# A helical minibinder against a response regulator receiver protein

The binder covers a surface formed by a helix and nearby loops of a response regulator receiver protein from Alphaproteobacteria. This surface mixes hydrophobic side chains with charged ones, most of them acidic.

Target sequence: MRLERLAYVDDDPDIREIARFALVELGGLDVRCWSGGAAFLAAAHDAWMPQMVLLDLGMPGLSGAEVVAAMRRDPTLRTVPVLVLTAVPDPARAVEGLGGVAGWLAKPFDPLRLAAAVRAVWVGREAQ

Starting binder, 87 residues: SAIEEFREDMEEIAPEEYEEWVAEGIEEEEFEEEIEEAYEVVLEYAEERREELEESGEEEEMEALFARLVRIFWLILKYYLRGALNQ

Modelled complex:
Amino acid sequence: MRLERLAYVDDDPDIREIARFALVELGGLDVRCWSGGAAFLAAAHDAWMPQMVLLDLGMPGLSGAEVVAAMRRDPTLRTVPVLVLTAVPDPARAVEGLGGVAGWLAKPFDPLRLAAAVRAVWVGREAQ
Amino acid sequence: SAIEEFREDMEEIAPEEYEEWVAEGIEEEEFEEEIEEAYEVVLEYAEERREELEESGEEEEMEALFARLVRIFWLILKYYLRGALNQ
């Protein structure tokens, strides 16, 4: 199955607009954005179900671990892979506490290459 | 050049963002190659959308689209600068 629907969760409105351009306009993905983990979790995922969630770790409010844990308890979201965006010096260590995310991408990301990077993670998951 | 064209577009379309750029003291020649490559992508995308809007009869929306794209490009530059400063 090809990646088509991507949720993007980031509290920075400028970065959301950059990501939307990179993923929708350049990448051809169907992307919906949320300004925080709580907003994402509160949204109805009935008619539009993300195939992957791109989650910024630098958000205030719910931590990345809390968002992932909440997704795993939700019958509709529990199998949805999470790809983490992070600017921390040791991203591998930062994601260890999240309980099995699909991977991570560094911030700042290259808008010209973001869609390809996300698709590469998606394809790598399907090969398993 | 794409840099001179971007500067003129930004000053006209997004003057408040342009003033922010000037105030930050950004040396545009530091990013000349990156700016030129990235703005060419923006201009190419704008031309493709212009053709689509002409086919659908929505040509009057092109000015708003171009303004949005110039603003997005400014956001990309600002994002790169913030990322570089965080390194």

Every structure here is a prediction, and every statement about binding is drawn from those predictions, with nothing measured. Each round makes mutations in the best binder so far, called the parent.

## The third helix, facing target Ile18 and Phe21

What happens on changing leucine 69 to tyrosine, isoleucine 76 to methionine and glycine 83 to isoleucine? Leu69 rests against target Phe21, Ile76 meets target Ile18 and Pro111, and Gly83 grazes target Pro108.

The variant scores below the parent and has no reliable binding pose. The larger side chains may crowd the interface, but none is tested alone.

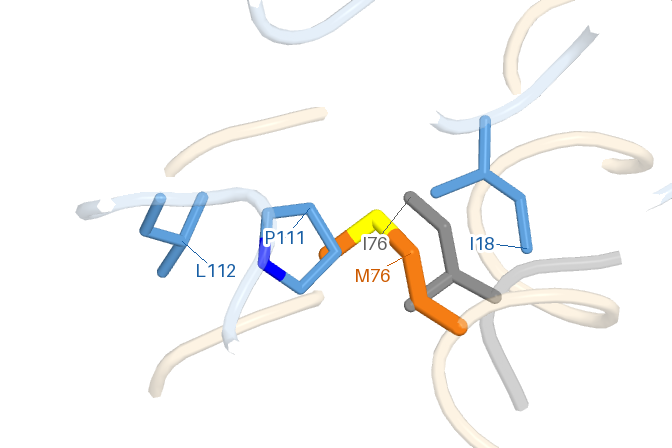
Isoleucine 76 to methionine near target Ile18, Pro111 and Leu112, with the old side chain gray, the new one orange and target residues blue. Each close-up shows one of several predicted models, with close polar atoms joined by dashes; the text counts only contacts that most of the models share.

How does the binder fare with tyrosine 45 to phenylalanine, leucine 69 to methionine and leucine 75 to phenylalanine? Tyr45, on the second helix, touches target Phe21 and hydrogen-bonds to target Glu25. Leu69 also meets Phe21, while Leu75 lies against target Asp14, Glu17 and Ile18.

The modelled interface deteriorates sharply, leaving the pose uncertain. A ring may be too bulky at position 75, though the mutations cannot be separated.

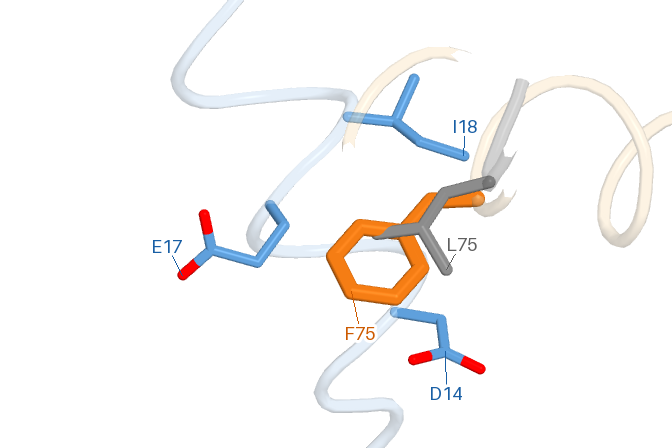
Leucine 75 to phenylalanine beside target Asp14, Glu17 and Ile18.

What about arginine 68 to glutamate, leucine 69 to alanine and leucine 75 to methionine? Arg68 forms a salt bridge with target Glu25, and the leucines cover target Phe21 and Ile18.

This combination is expected to reduce affinity, and it cannot be placed with confidence. One plausible cause is the new negative charge facing an acidic surface.

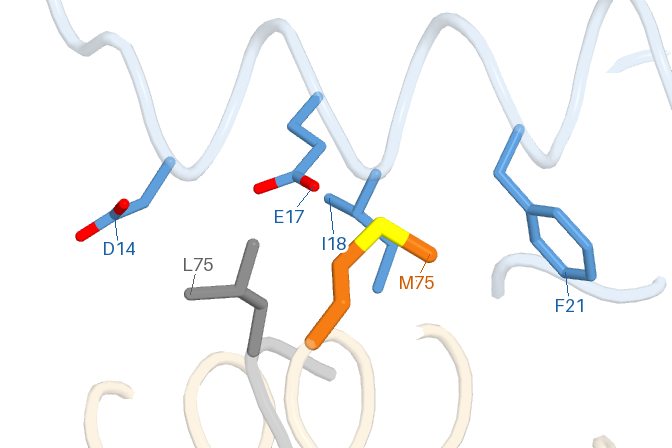
Leucine 75 to methionine with target Asp14, Glu17, Ile18 and Phe21.

What follows from leucine 75 to glutamate and tyrosine 79 to histidine? Leu75 sits by target Asp14, Glu17 and Ile18. Tyr79 nestles among target Ile15, Ile18, Pro108 and Phe109, hydrogen-bonding to the Phe109 backbone.

The pair scores far below the parent, with no dependable pose. Glutamate would probably repel the neighboring acids, and histidine offers the hydrophobic pocket less nonpolar surface.

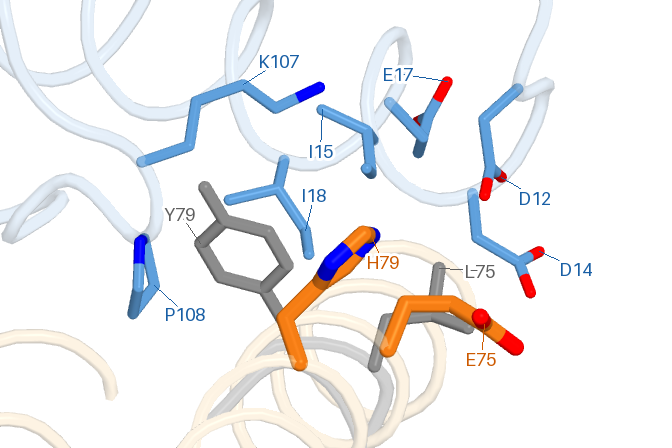
Tyrosine 79 to histidine and leucine 75 to glutamate, laid onto the parent's pose near target Asp14, Ile15, Glu17, Ile18 and Pro108.

How do leucine 75 to serine, tyrosine 80 to valine and arginine 82 to histidine compare? Leu75 covers target Ile18, Tyr80 touches target Pro111 and hydrogen-bonds to target Asp110, and Arg82 brushes target Asp14.

The modelled interface deteriorates, and the binder's position is again in doubt. Polar serine may suit Ile18 poorly, although the other mutations could contribute.

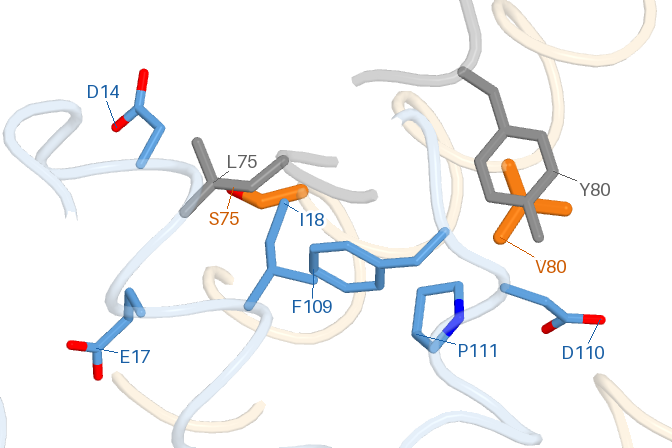
Leucine 75 to serine and tyrosine 80 to valine near target Asp14, Glu17, Ile18, Asp110 and Pro111.

What comes of leucine 69 to methionine, leucine 75 to alanine and tyrosine 79 to methionine? The old residues contact target Phe21, Ile18 and the pocket beside Phe109, respectively.

The variant scores about level with the parent, which is still the starting binder. Met69 leaves Phe21, but Ala75 retains target Asp14 and Ile18, and Met79 fills the pocket without the hydrogen bond. Binder Tyr45 and Tyr80 also lose their hydrogen bonds, while binder Val41 and Glu44 gain contacts. Nonpolar packing seems able to sustain this patch.

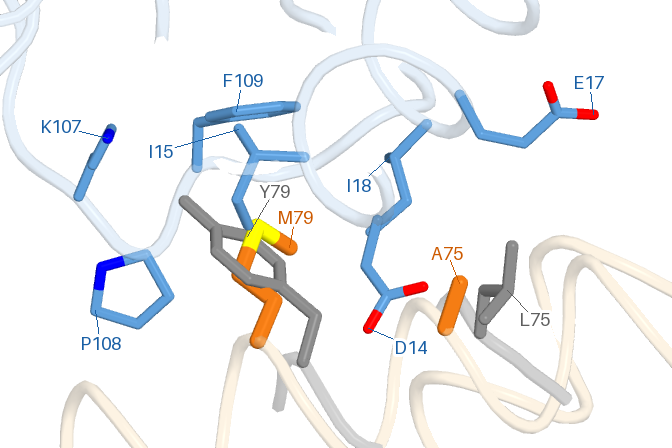
Tyrosine 79 to methionine and leucine 75 to alanine among target Asp14, Ile15, Ile18, Pro108 and Phe109.

## The second helix and its neighbors

What is the effect of alanine 38 to valine, glutamate 40 to asparagine and glutamate 48 to arginine? None of the old residues holds a lasting contact with the target.

The modelled interface improves, and this variant becomes the parent. Val38 reaches target Leu112, Arg48 just reaches target Glu25, and Asn40 makes no contact. Added hydrophobic packing and less negative charge could both help.

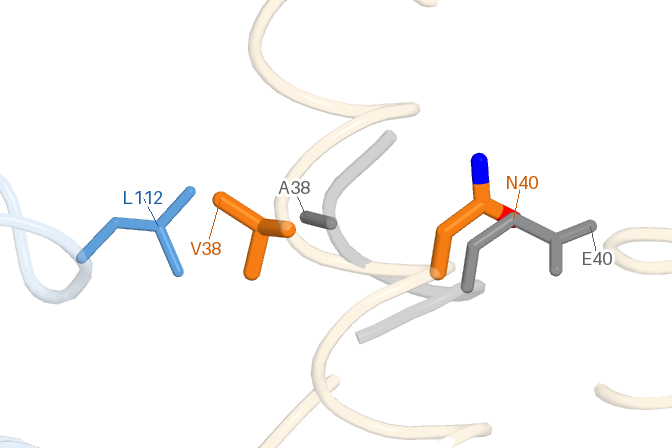
Alanine 38 to valine and glutamate 40 to asparagine, shown with target Leu112.

What happens with valine 42 to leucine and arginine 71 to lysine? Val42 touches target Phe21, and in this parent Arg71 forms a salt bridge with target Asp14.

Predicted affinity is essentially unchanged, so the parent stays. Leu42 keeps Phe21, whereas Lys71 loses the bridge, suggesting that this charge pair contributes little.

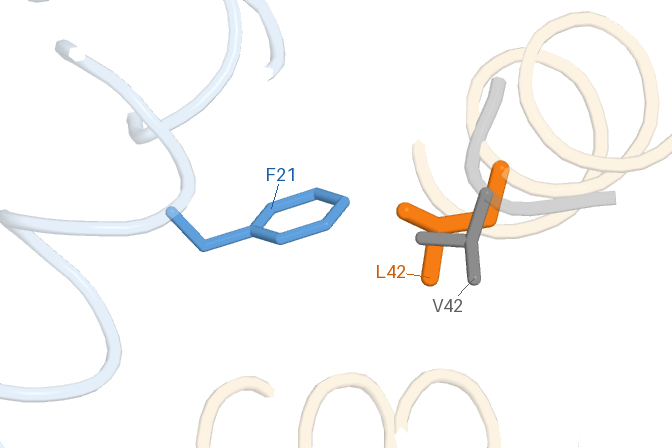
Valine 42 to leucine against target Phe21.

## The first helix and the following loop

How does glutamate 5 to asparagine fare alone? Glu5 sits on the binder's first helix, clear of the target.

It scores above the parent and is carried forward. Asn5 is also out of reach, so contacts do not explain the gain.

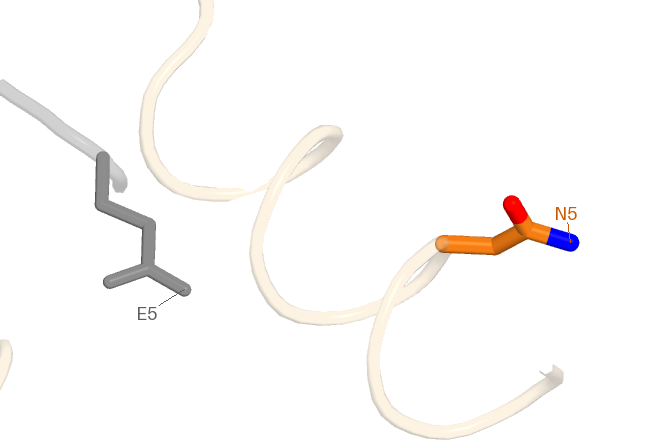
Glutamate 5 to asparagine, with the old binder laid onto the new pose and no target residue near enough to draw.

And tyrosine 18 to lysine with glutamate 27 to proline? Binder Tyr18, in the first helix, and Glu27, in a loop, both lie outside the interface.

The pair is expected to enhance affinity and joins the parent. Neither new residue reaches the target. Binder Ile76 even loses target Phe21, and binder Tyr80 loses target Asp110, so the contacts leave the benefit unexplained.

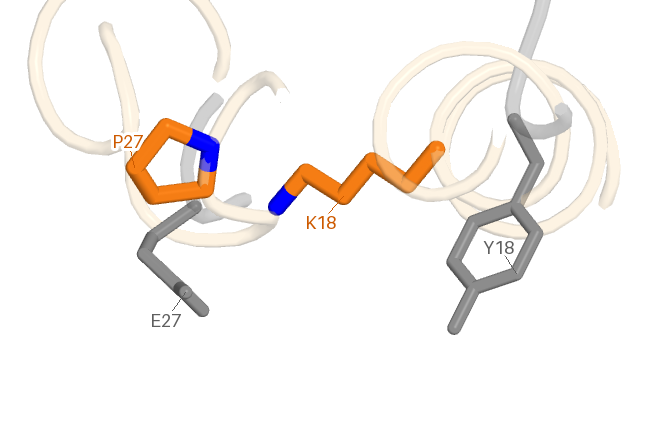
Tyrosine 18 to lysine and glutamate 27 to proline, with no target residue close enough to show.

## The charged rim around target Glu25 and Glu17

What results from tyrosine 45 to valine and glutamate 55 to glycine? Tyr45 contacts target Phe21 and Glu25, hydrogen-bonding to the latter. Glu55 has no target partner.

The modelled interface is about as good as before, and the parent is kept. Val45 retains both neighbors without the hydrogen bond, and Gly55 touches nothing on the target. Binder Arg48 and Arg49 now form salt bridges with Glu25, perhaps compensating.

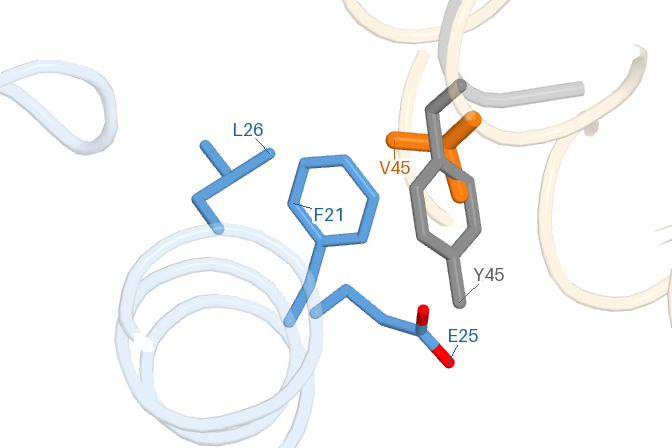
Tyrosine 45 to valine near target Phe21, Glu25 and Leu26.

How about glutamate 44 to alanine, tyrosine 45 to valine and tyrosine 80 to leucine? Glu44 is free of the target, Tyr45 meets target Phe21 and Glu25, and Tyr80 now only skims target Asp110 and Pro111.

The variant scores roughly the same and is not adopted. Val45 keeps its neighbors, while Ala44 and Leu80 make no stable contact. Binder Arg48 engages Glu25, but binder Glu37 loses its bridge to target Arg113 and binder Glu34 approaches the like-charged Asp110. These effects may cancel.

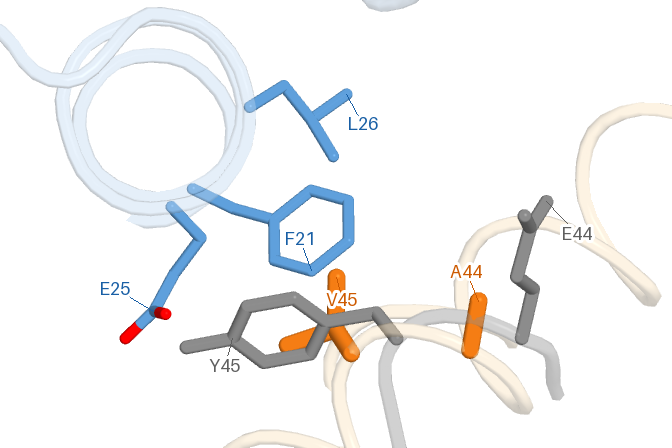
Tyrosine 45 to valine and glutamate 44 to alanine near target Phe21, Glu25 and Leu26.

What follows from glutamate 37 to glutamine and arginine 68 to glutamate? Glu37 lies against target Leu112 and pairs with target Arg113, while Arg68 pairs with target Glu25.

Affinity is expected to fall steeply. Gln37 only grazes Leu112, and Glu68 sits near target Glu17, where repulsion is likely. Binder Val38, Arg71 and Leu75 also lose contacts, though Ile76 regains target Phe21. Both variants containing Glu68 score below their parents, but neither isolates it.

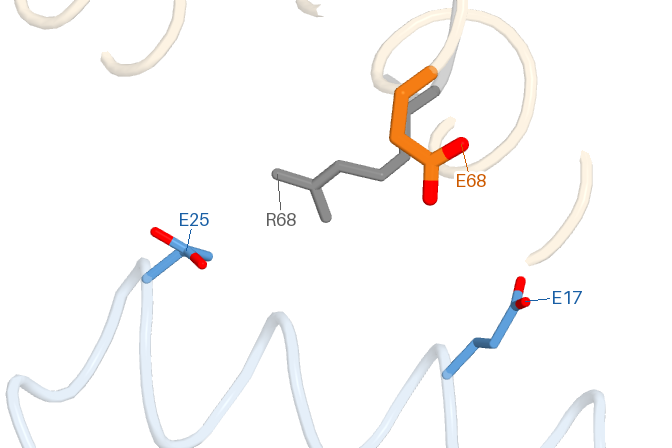
Arginine 68 to glutamate with target Glu17 and Glu25.

What do tyrosine 45 to valine, isoleucine 72 to valine and tryptophan 74 to arginine do together? Tyr45 meets target Phe21 and Glu25, Ile72 meets target Glu17 and Phe21, and Trp74 has no target partner.

The modelled interface improves, giving a new parent. Both valines keep those neighbors, and Arg74 stays off the target. Binder Arg48 and Arg49 take over Glu25 from Arg68, with Arg48 also hydrogen-bonding to its backbone. Since earlier Val45 variants recruit Arg48 without a gain, position 72, position 74 or the combination may be responsible.

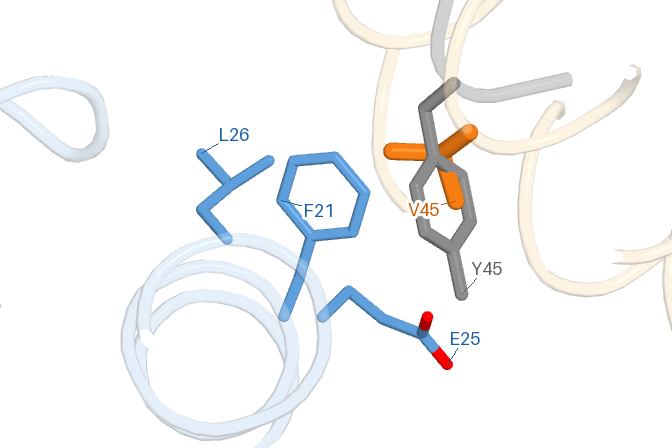
Tyrosine 45 to valine beside target Phe21, Glu25 and Leu26.

How do glutamate 4 to proline and arginine 71 to histidine fare? Glu4 is away from the target, while Arg71 now lies along target Glu17 in a salt bridge.

The score hardly moves, and the parent remains. Neither new residue contacts the target, and binder Val72 loses Glu17. Either those contacts matter little or Pro4 offsets their loss.

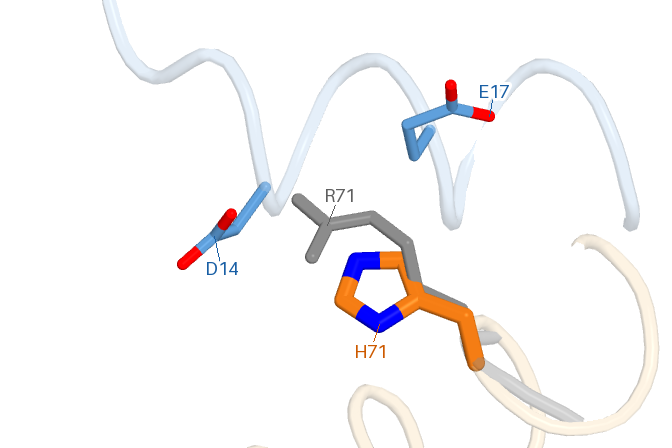
Arginine 71 to histidine near target Asp14 and Glu17.

What does arginine 71 to histidine do alone? Arg71 again starts paired with target Glu17.

Predicted affinity holds steady, and the mutation is not kept. His71 and Val72 both lose Glu17, this time without Pro4, so the bridge appears dispensable.

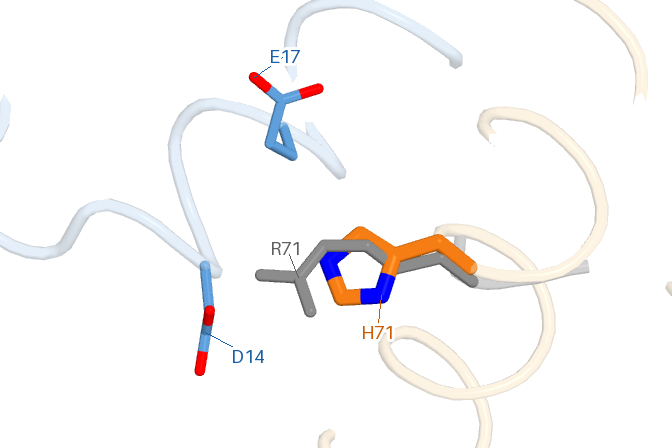
The lone mutation of arginine 71 to histidine, with target Asp14 and Glu17.

## The whole interface

The best design is the parent formed when Val45, Val72 and Arg74 join the previously retained Asn5, Lys18, Pro27, Val38, Asn40 and Arg48. It scores far above the starting binder, and its interface is predicted with confidence.

Final sequence: SAIENFREDMEEIAPEEKEEWVAEGIPEEEFEEEIEEVYNVVLEVAERRREELEESGEEEEMEALFARLVRVFRLILKYYLRGALNQ

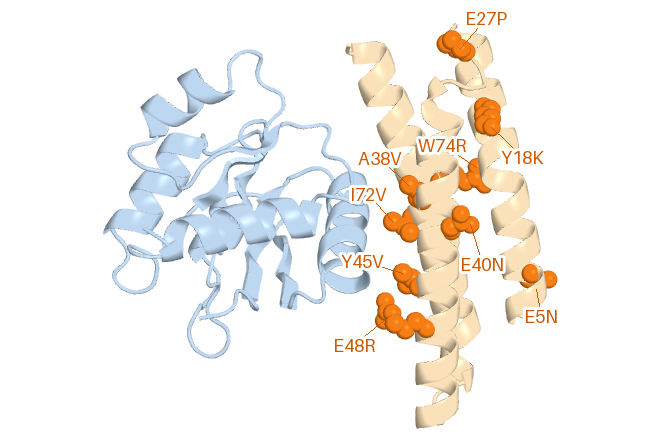
The final complex, with the target pale blue, the binder pale orange and side chains that differ from the start as orange spheres.

The predictions favor a nonpolar core. Binder Leu75, Ile76 and Tyr79 cover target Ile18 and the adjoining pocket, with methionine at 79 and alanine at 75 tolerated in one combination. Binder Val42, Val45, Leu69 and Val72 surround target Phe21, while Val38 and Val41 cover target Leu112.

At the rim, they favor complementary charge: binder Arg48 and Arg49 at target Glu25, and binder Glu37 at target Arg113. The hydrogen bonds of binder Tyr45 and Tyr80 and the bridge from Arg71 appear optional.

The predictions disfavor variants with glutamate at binder position 68 or 75, a larger or polar side chain at 75, or histidine at 79. Each of these appears only alongside other mutations, so its individual cost remains an inference.